# Shaping a minibinder against a cyanobacterial transposase

Our target is a DDE domain-containing transposase of the IS204/IS1001/IS1096/IS1165 group from Cyanobacteriota, possibly just one domain of the protein. The site is mostly helical, with hydrophobic side chains bordered by charged residues and loops.

Here is the target: MLKQQPESMRAKVKEVSVDMWGGFKKVIREVFPNALIVIDRFHVMKLVNSSLNQLRLKLELKGLKNRCLLLKNYVDLTPEERSDLKLLLKASPCLSIAYELKEELRDIYESSTTVLMGMRRLKKWLNSALIVFGKTAQTLKHHLPDICHYFINRTTSGVMEGLNNRIKLILRQSYGFKNFEMMREKLLACLSL

We start from this 63-residue binder, which meets the site with two helices: NEEEKEELADLLENMLGTAIDSYFAVDHAYEEEGMDEEEYKEFDKFFSELIEKLEKKLREVLA

Predicted structure:
Amino acid sequence: MLKQQPESMRAKVKEVSVDMWGGFKKVIREVFPNALIVIDRFHVMKLVNSSLNQLRLKLELKGLKNRCLLLKNYVDLTPEERSDLKLLLKASPCLSIAYELKEELRDIYESSTTVLMGMRRLKKWLNSALIVFGKTAQTLKHHLPDICHYFINRTTSGVMEGLNNRIKLILRQSYGFKNFEMMREKLLACLSL
Amino acid sequence: NEEEKEELADLLENMLGTAIDSYFAVDHAYEEEGMDEEEYKEFDKFFSELIEKLEKKLREVLA
């Protein structure tokens, strides 16, 4: 007689950090009834950086140099790179605003000292982002509560080593599986290990 | 004891997550479903104060 996975073991999983896969949130809550679902800052920044890079390409601002100028944190640029960036941003007011919004988002994550401060700053930031980032900002708006859950503990995918990575892998692989019970069994097996 | 502190922290984390969700549900009701501006301001104040109190308590428990 096989023992069922105990609900108390699943209840001990306190936080699950996920990509913006809206279709699996319900499954995660059924398997991990007490887990806080978080979309961490790195997944949000990745989506915004991808959108900024697509704007660069649409403006035909080609080359690895231009990509690096836009996607590196401003504080990590040399004085020469900052001068080159300033010239690049003159190519379009939209590009300049998008770059400033990317830098503001990073600052919101780094300088917000309370949950409420982070929430209000992200809410305000999103109003501007909806104008500039279009569909990307609509996706962020849809997930804004889970994005703001990050501020509770500031947990990232790199902090919860093997277990979180295995959970994320199972969830990504299960995108091709439409059988909820198979996905549940894989997640429960991951916890047993 | 430490086990009771861990259980309280878990409860506070979940309550804080729910309060965040409720805050944005109120925003949705105001922006998309015609909630009255005075009612919105009351809910915004209520959930903002709740979030602050829950965070304060959580940080005290985790300290």

Every structure is modelled, and each effect on binding is a computed judgment of that modelled interface, with nothing measured. Each design edits the best one so far, the incumbent, and is compared with it. Edited positions always belong to the binder.

## 1. Positions 13 and 48

We begin with E to L at position 13 and S to M at position 48. In the first helix, E13 hydrogen-bonds to target N153. In the second, S48 lies against target L116 and hydrogen-bonds to R120.

Predicted affinity decreases sharply. The binder shifts, L13 only grazes the target, and M48 keeps just the L116 contact. Losing either hydrogen bond could contribute.

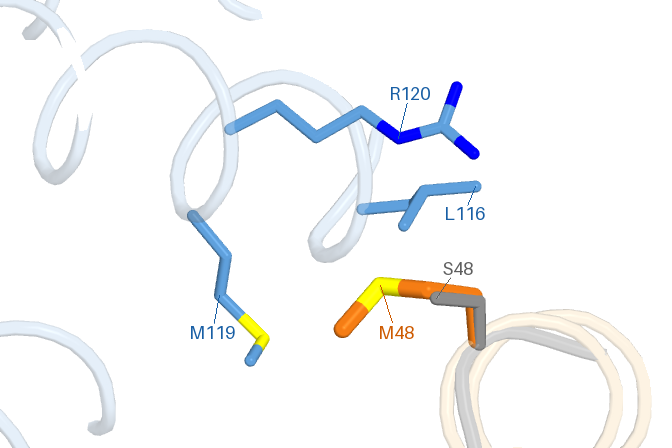
S to M at position 48 near target L116, M119 and R120, with the old binder overlaid on the new pose (old side chain gray, new orange, target blue). In every panel, a dashed line is a polar contact in that particular model; only those that persist from model to model count as bonds in the text.

## 2. Positions 10 and 52

Next come D to N at position 10 and E to L at position 52. D10 forms a salt bridge with target K14, and E52 rests on target L116.

The pair is computed to be favorable, and this design becomes the incumbent. N10 hydrogen-bonds to K14, while L52 stays on L116. Leucine plausibly suits that hydrophobic neighbor, but we cannot credit either edit separately.

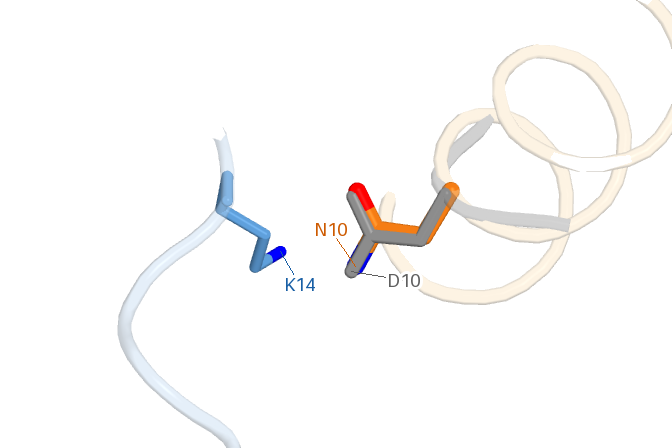
D to N at position 10, beside target K14.

## 3. Positions 6 and 23

Now take E to D at position 6 and Y to Q at position 23. E6 pairs with target K14, and Y23 lies on target M119.

The result is a large decrease in predicted affinity. Both contacts survive, but the binder shifts and its Y40 loses a hydrogen bond to target K123. Glutamine may cover methionine less well than an aromatic ring, though the edits are not separated.

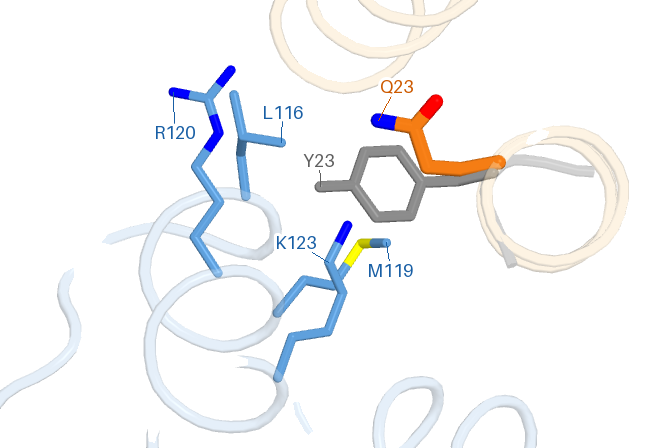
Y to Q at position 23, with target L116, M119, R120 and K123.

## 4. Positions 31 and 51

This design combines E to Y at position 31 with I to T at position 51. E31 makes a salt bridge with target K141, and I51 sits against target V115, L116 and M119.

Together they are computed to be strongly unfavorable. Y31 finds no lasting partner, and T51 loses M119. A smaller, polar residue probably fits this hydrophobic patch poorly, although the tyrosine may share responsibility.

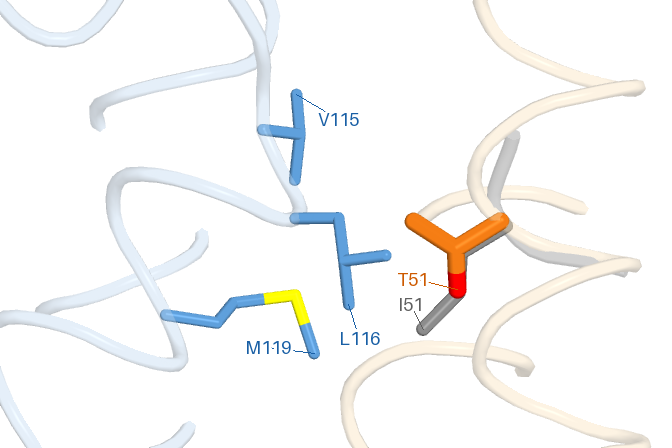
I to T at position 51, against target V115, L116 and M119.

## 5. Position 55

Consider G in place of the glutamate in the second helix: E to G at position 55. E55 touches target T114 and V115 and hydrogen-bonds to the V115 backbone.

Predicted affinity decreases steeply. G55 makes no stable contact. V115 sits near the start of a target helix, where backbone NH groups are typically exposed, so the carboxylate likely caps that helix. Glycine cannot do this.

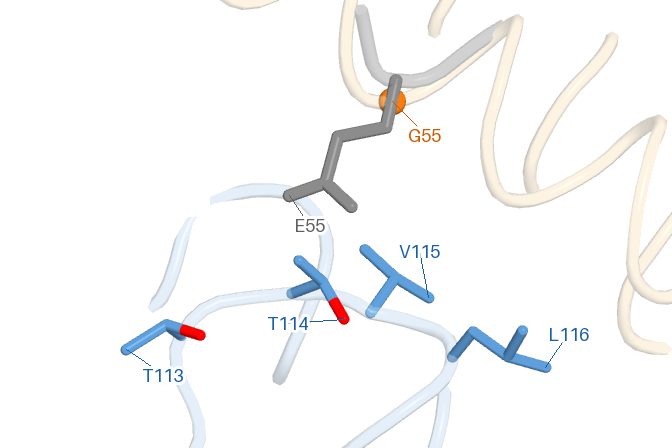
E to G at position 55, near target T113, T114, V115 and L116.

## 6. Position 13

Here the edit is E to R at position 13. In the incumbent, E13 only brushes target L36, I152 and N153.

Predicted affinity increases, and we carry R13 forward in a new incumbent. It lies against I152 and hydrogen-bonds to N153, while binder N14 gains a hydrogen bond to the backbone of target N34. Arginine probably works because it offers both a long nonpolar stem and a hydrogen-bonding tip.

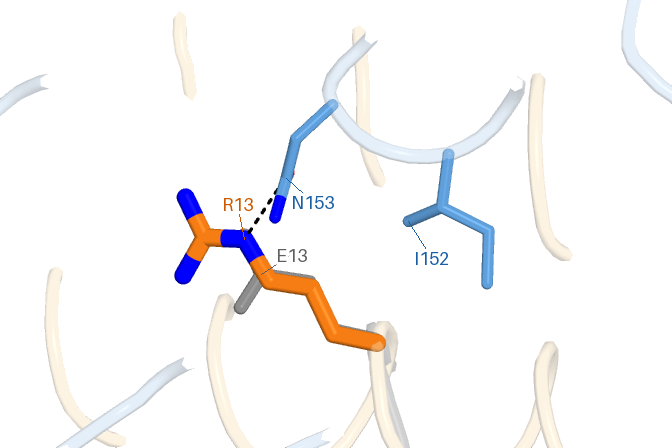
E to R at position 13, with target I152 and N153.

## 7. Position 55

We turn to E to F at position 55, replacing the side chain that touches target T114 and bonds to the V115 backbone.

The edit is computed to be highly unfavorable. The binder cannot be placed reliably, so we have no new contacts to read. Presumably a bulky ring cannot stand in for a hydrogen-bond acceptor.

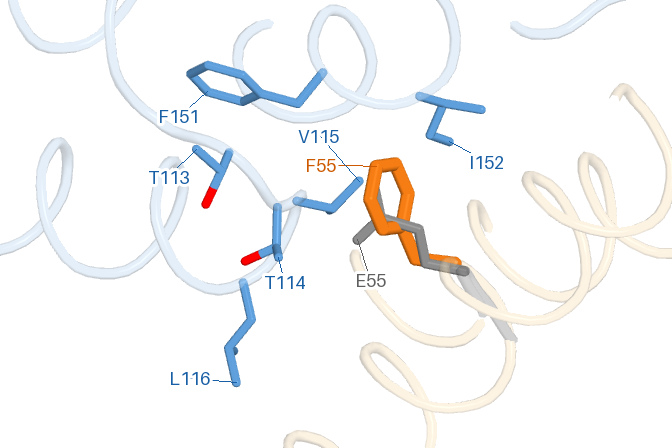
E to F at position 55, overlaid on the earlier pose near target T113 to L116, F151 and I152.

## 8. Position 24

The next edit is F to L at position 24. F24 nestles among target M119, L144, P145 and C148.

Predicted affinity decreases. L24 keeps L144 and P145 but loses M119 and C148, and nearby polar contacts rearrange. The broad aromatic ring seems to fill this hollow better than a smaller aliphatic group.

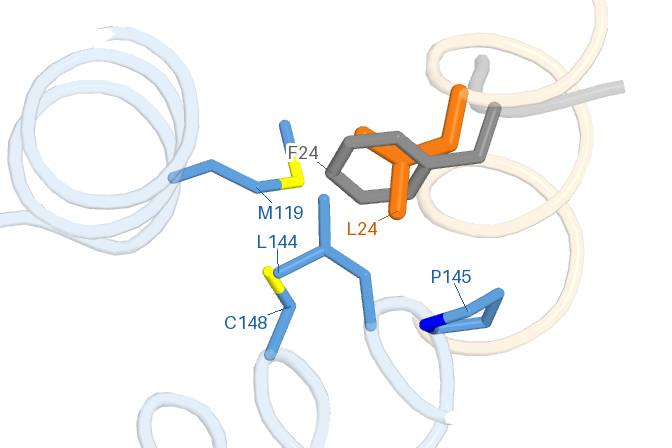
F to L at position 24, among target M119, L144, P145 and C148.

## 9. Position 31

With E to Q at position 31, we remove the charge that pairs with target K141.

Predicted affinity is essentially unchanged, and the incumbent stays. Q31 has no persistent contact, so the salt bridge appears dispensable. That points toward T51 as the problem in design 4, without excluding a cost specific to tyrosine.

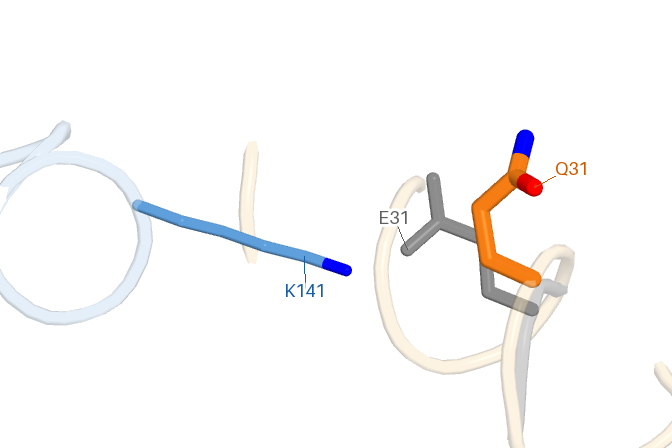
E to Q at position 31, near target K141.

## 10. Position 55

Now we try E to M at position 55, where glutamate meets target T114 and the V115 backbone.

A large decrease in predicted affinity follows, and the binder's placement is too uncertain to interpret. Methionine has similar reach and flexibility, which suggests that the carboxylate matters more than length.

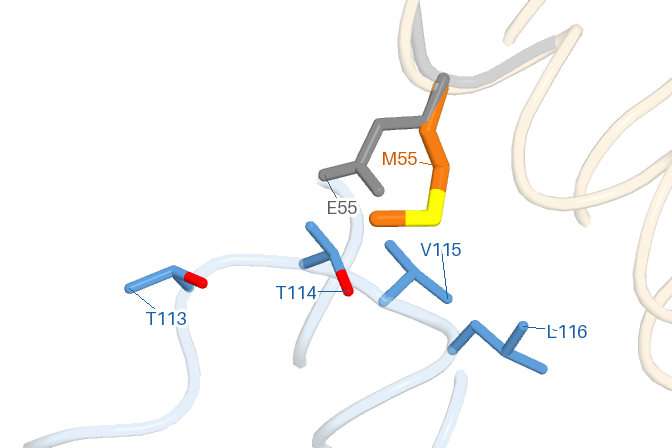
E to M at position 55, overlaid on the earlier pose near target T113 to L116.

## 11. Positions 13 and 16

This design pairs R to M at position 13 with L to V at position 16. Both original residues touch target I152, and R13 also hydrogen-bonds to N153.

The combination is computed to be very unfavorable. M13 contacts target K14, L36 and I152 but loses the N153 bond, while V16 touches V115 and I152. The missing bond could explain this, as could valine's weaker preference for helices.

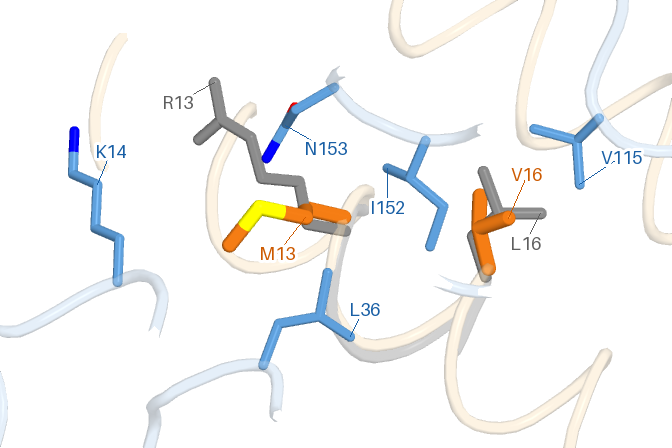
R to M at position 13 and L to V at position 16, with target K14, L36, V115, I152 and N153.

## 12. Positions 6 and 48

Take E to W at position 6 and S to V at position 48. E6 now just skims target K14, while S48 touches target L116 and hydrogen-bonds to R120.

Predicted affinity decreases greatly. W6 settles on K14 and V48 on L116, but the R120 bond disappears, along with some contacts to target K123 and K141. As in design 1, serine's hydroxyl may be missed, though both designs contain another edit.

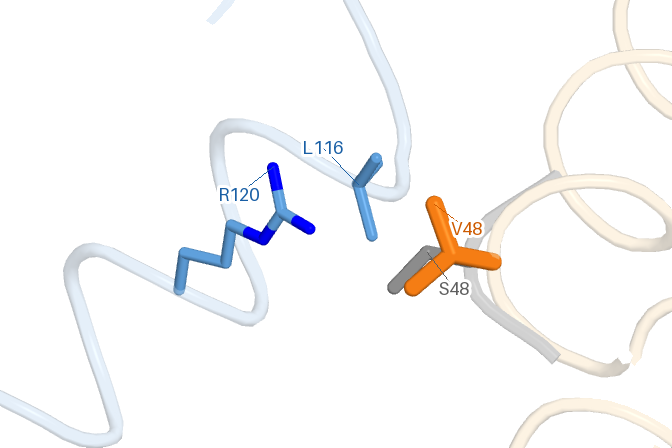
S to V at position 48, with target L116 and R120.

## 13. Position 14

Our edit here is N to G at position 14. Binder N14 hydrogen-bonds to the backbone of target N34, in a loop.

The effect is computed to be roughly neutral, so we keep the incumbent. G14 has no lasting contact, suggesting that this bond contributes little.

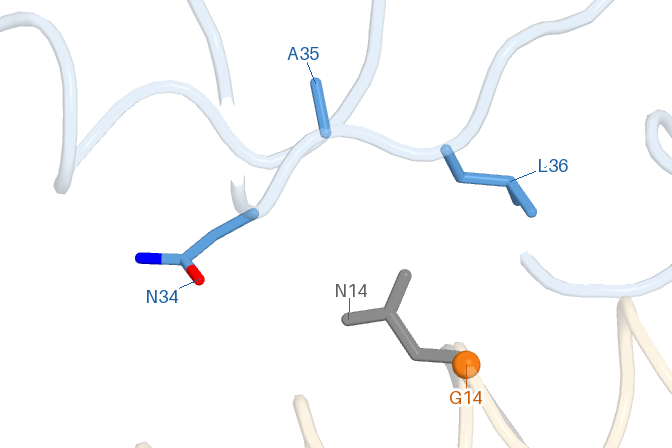
N to G at position 14, near target N34, A35 and L36.

## 14. Positions 13 and 24

Next we combine R to K at position 13 and F to I at position 24. R13 engages target I152 and N153, while F24 contacts target M119, L144, P145 and C148.

Predicted affinity decreases by a wide margin. Both replacements touch the same neighbors, but K13 lacks the N153 hydrogen bond. That loss, or a poorer fit without the ring, could be responsible.

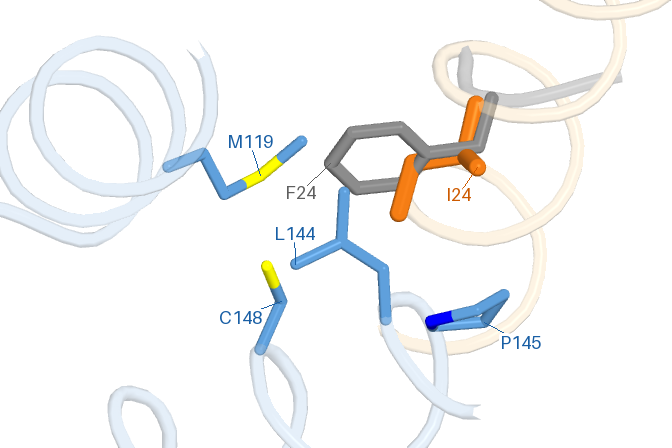
F to I at position 24, among target M119, L144, P145 and C148.

## 15. Position 55

E to R at position 55 reverses the charge beside target T114 and the V115 backbone.

This is computed to be strongly unfavorable. R55 touches V115 without the hydrogen bond, and binder R59 loses its bonds to the backbone of target F151 and I152. A positive hydrogen-bond donor is probably mismatched to the start of a helix.

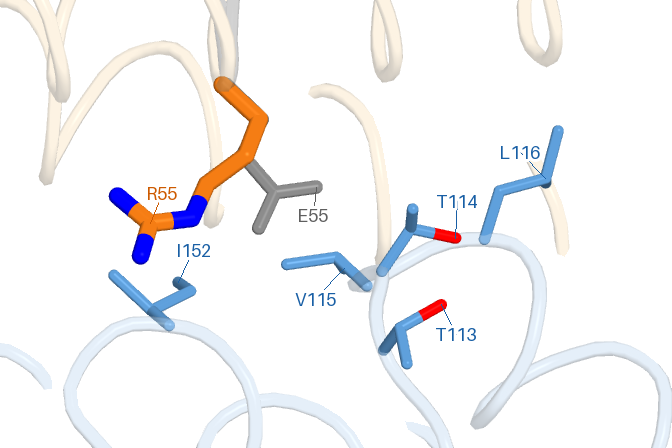
E to R at position 55, with target T113 to L116 and I152.

## 16. Position 20

Now consider I to S at position 20. I20 sits centrally, against target V115, M119, C148, H149 and I152.

For this design, predicted affinity decreases. S20 retains only M119, and binder R59 moves its hydrogen bonding to the backbone of target T113. Small, polar serine likely leaves the hydrophobic center underfilled.

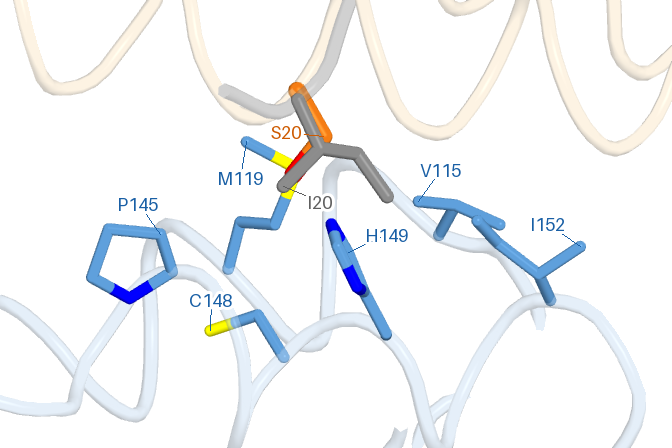
I to S at position 20, with target V115, M119, P145, C148, H149 and I152.

## 17. Positions 52 and 55

Here we make L to E at position 52 and E to D at position 55. L52 rests on target L116, while E55 touches target T114 and bonds to the V115 backbone.

Predicted affinity holds about level, and the incumbent remains. E52 still touches L116, and D55 preserves the backbone bond despite losing T114. This supports the carboxylate explanation and suggests that L52 is not essential, although the edits could offset each other.

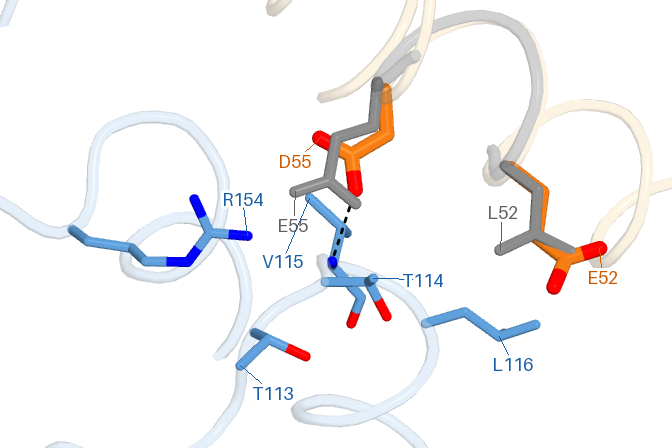
E to D at position 55 and L to E at position 52, with target T113 to L116 and R154.

## 18. Position 10

The edit is N to S at position 10. In the incumbent, N10 leans on target K14.

We see no appreciable change in predicted affinity, and the edit is not kept. S10 only grazes target N34, while binder E6 pairs with K14, perhaps compensating.

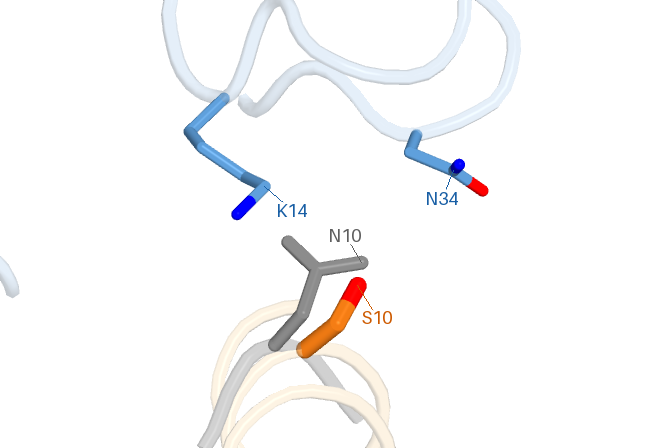
N to S at position 10, near target K14 and N34.

## What this target wants

The best overall is design 6, carrying D to N at position 10, E to R at position 13 and E to L at position 52. Its interface is modelled confidently, and its predicted affinity is far above that of the starting design.

Its sequence is: NEEEKEELANLLRNMLGTAIDSYFAVDHAYEEEGMDEEEYKEFDKFFSELILKLEKKLREVLA

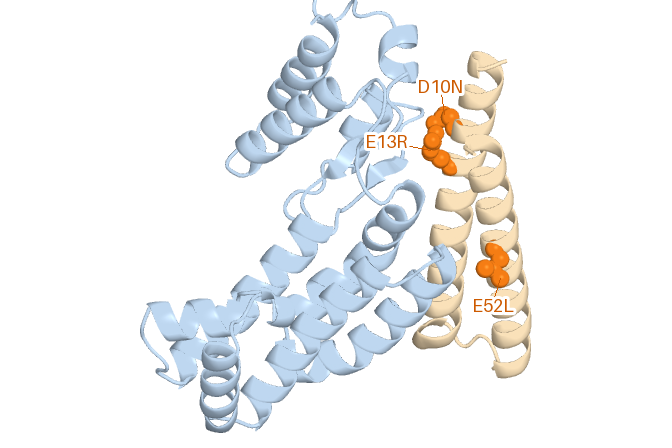
The final complex, with target pale blue, binder pale orange and side chains that differ from the start as orange spheres.

The predictions favor a hydrophobic center with well-placed polar groups around it. Binder position 20 wants a substantial hydrophobic side chain, and position 24 an aromatic ring, over the surface around target M119 and C148. Position 55 wants a carboxylate at the target V115 backbone, and position 13 favors arginine spanning target I152 and N153.

Paired edits argue more tentatively for keeping binder L16, Y23, S48 and I51, while positions 10, 14 and 31 tolerate losing their contacts. Above all, the predictions advise against shrinking the central hydrophobic residues or replacing the acid at position 55 with glycine, a hydrophobic group or a positive charge.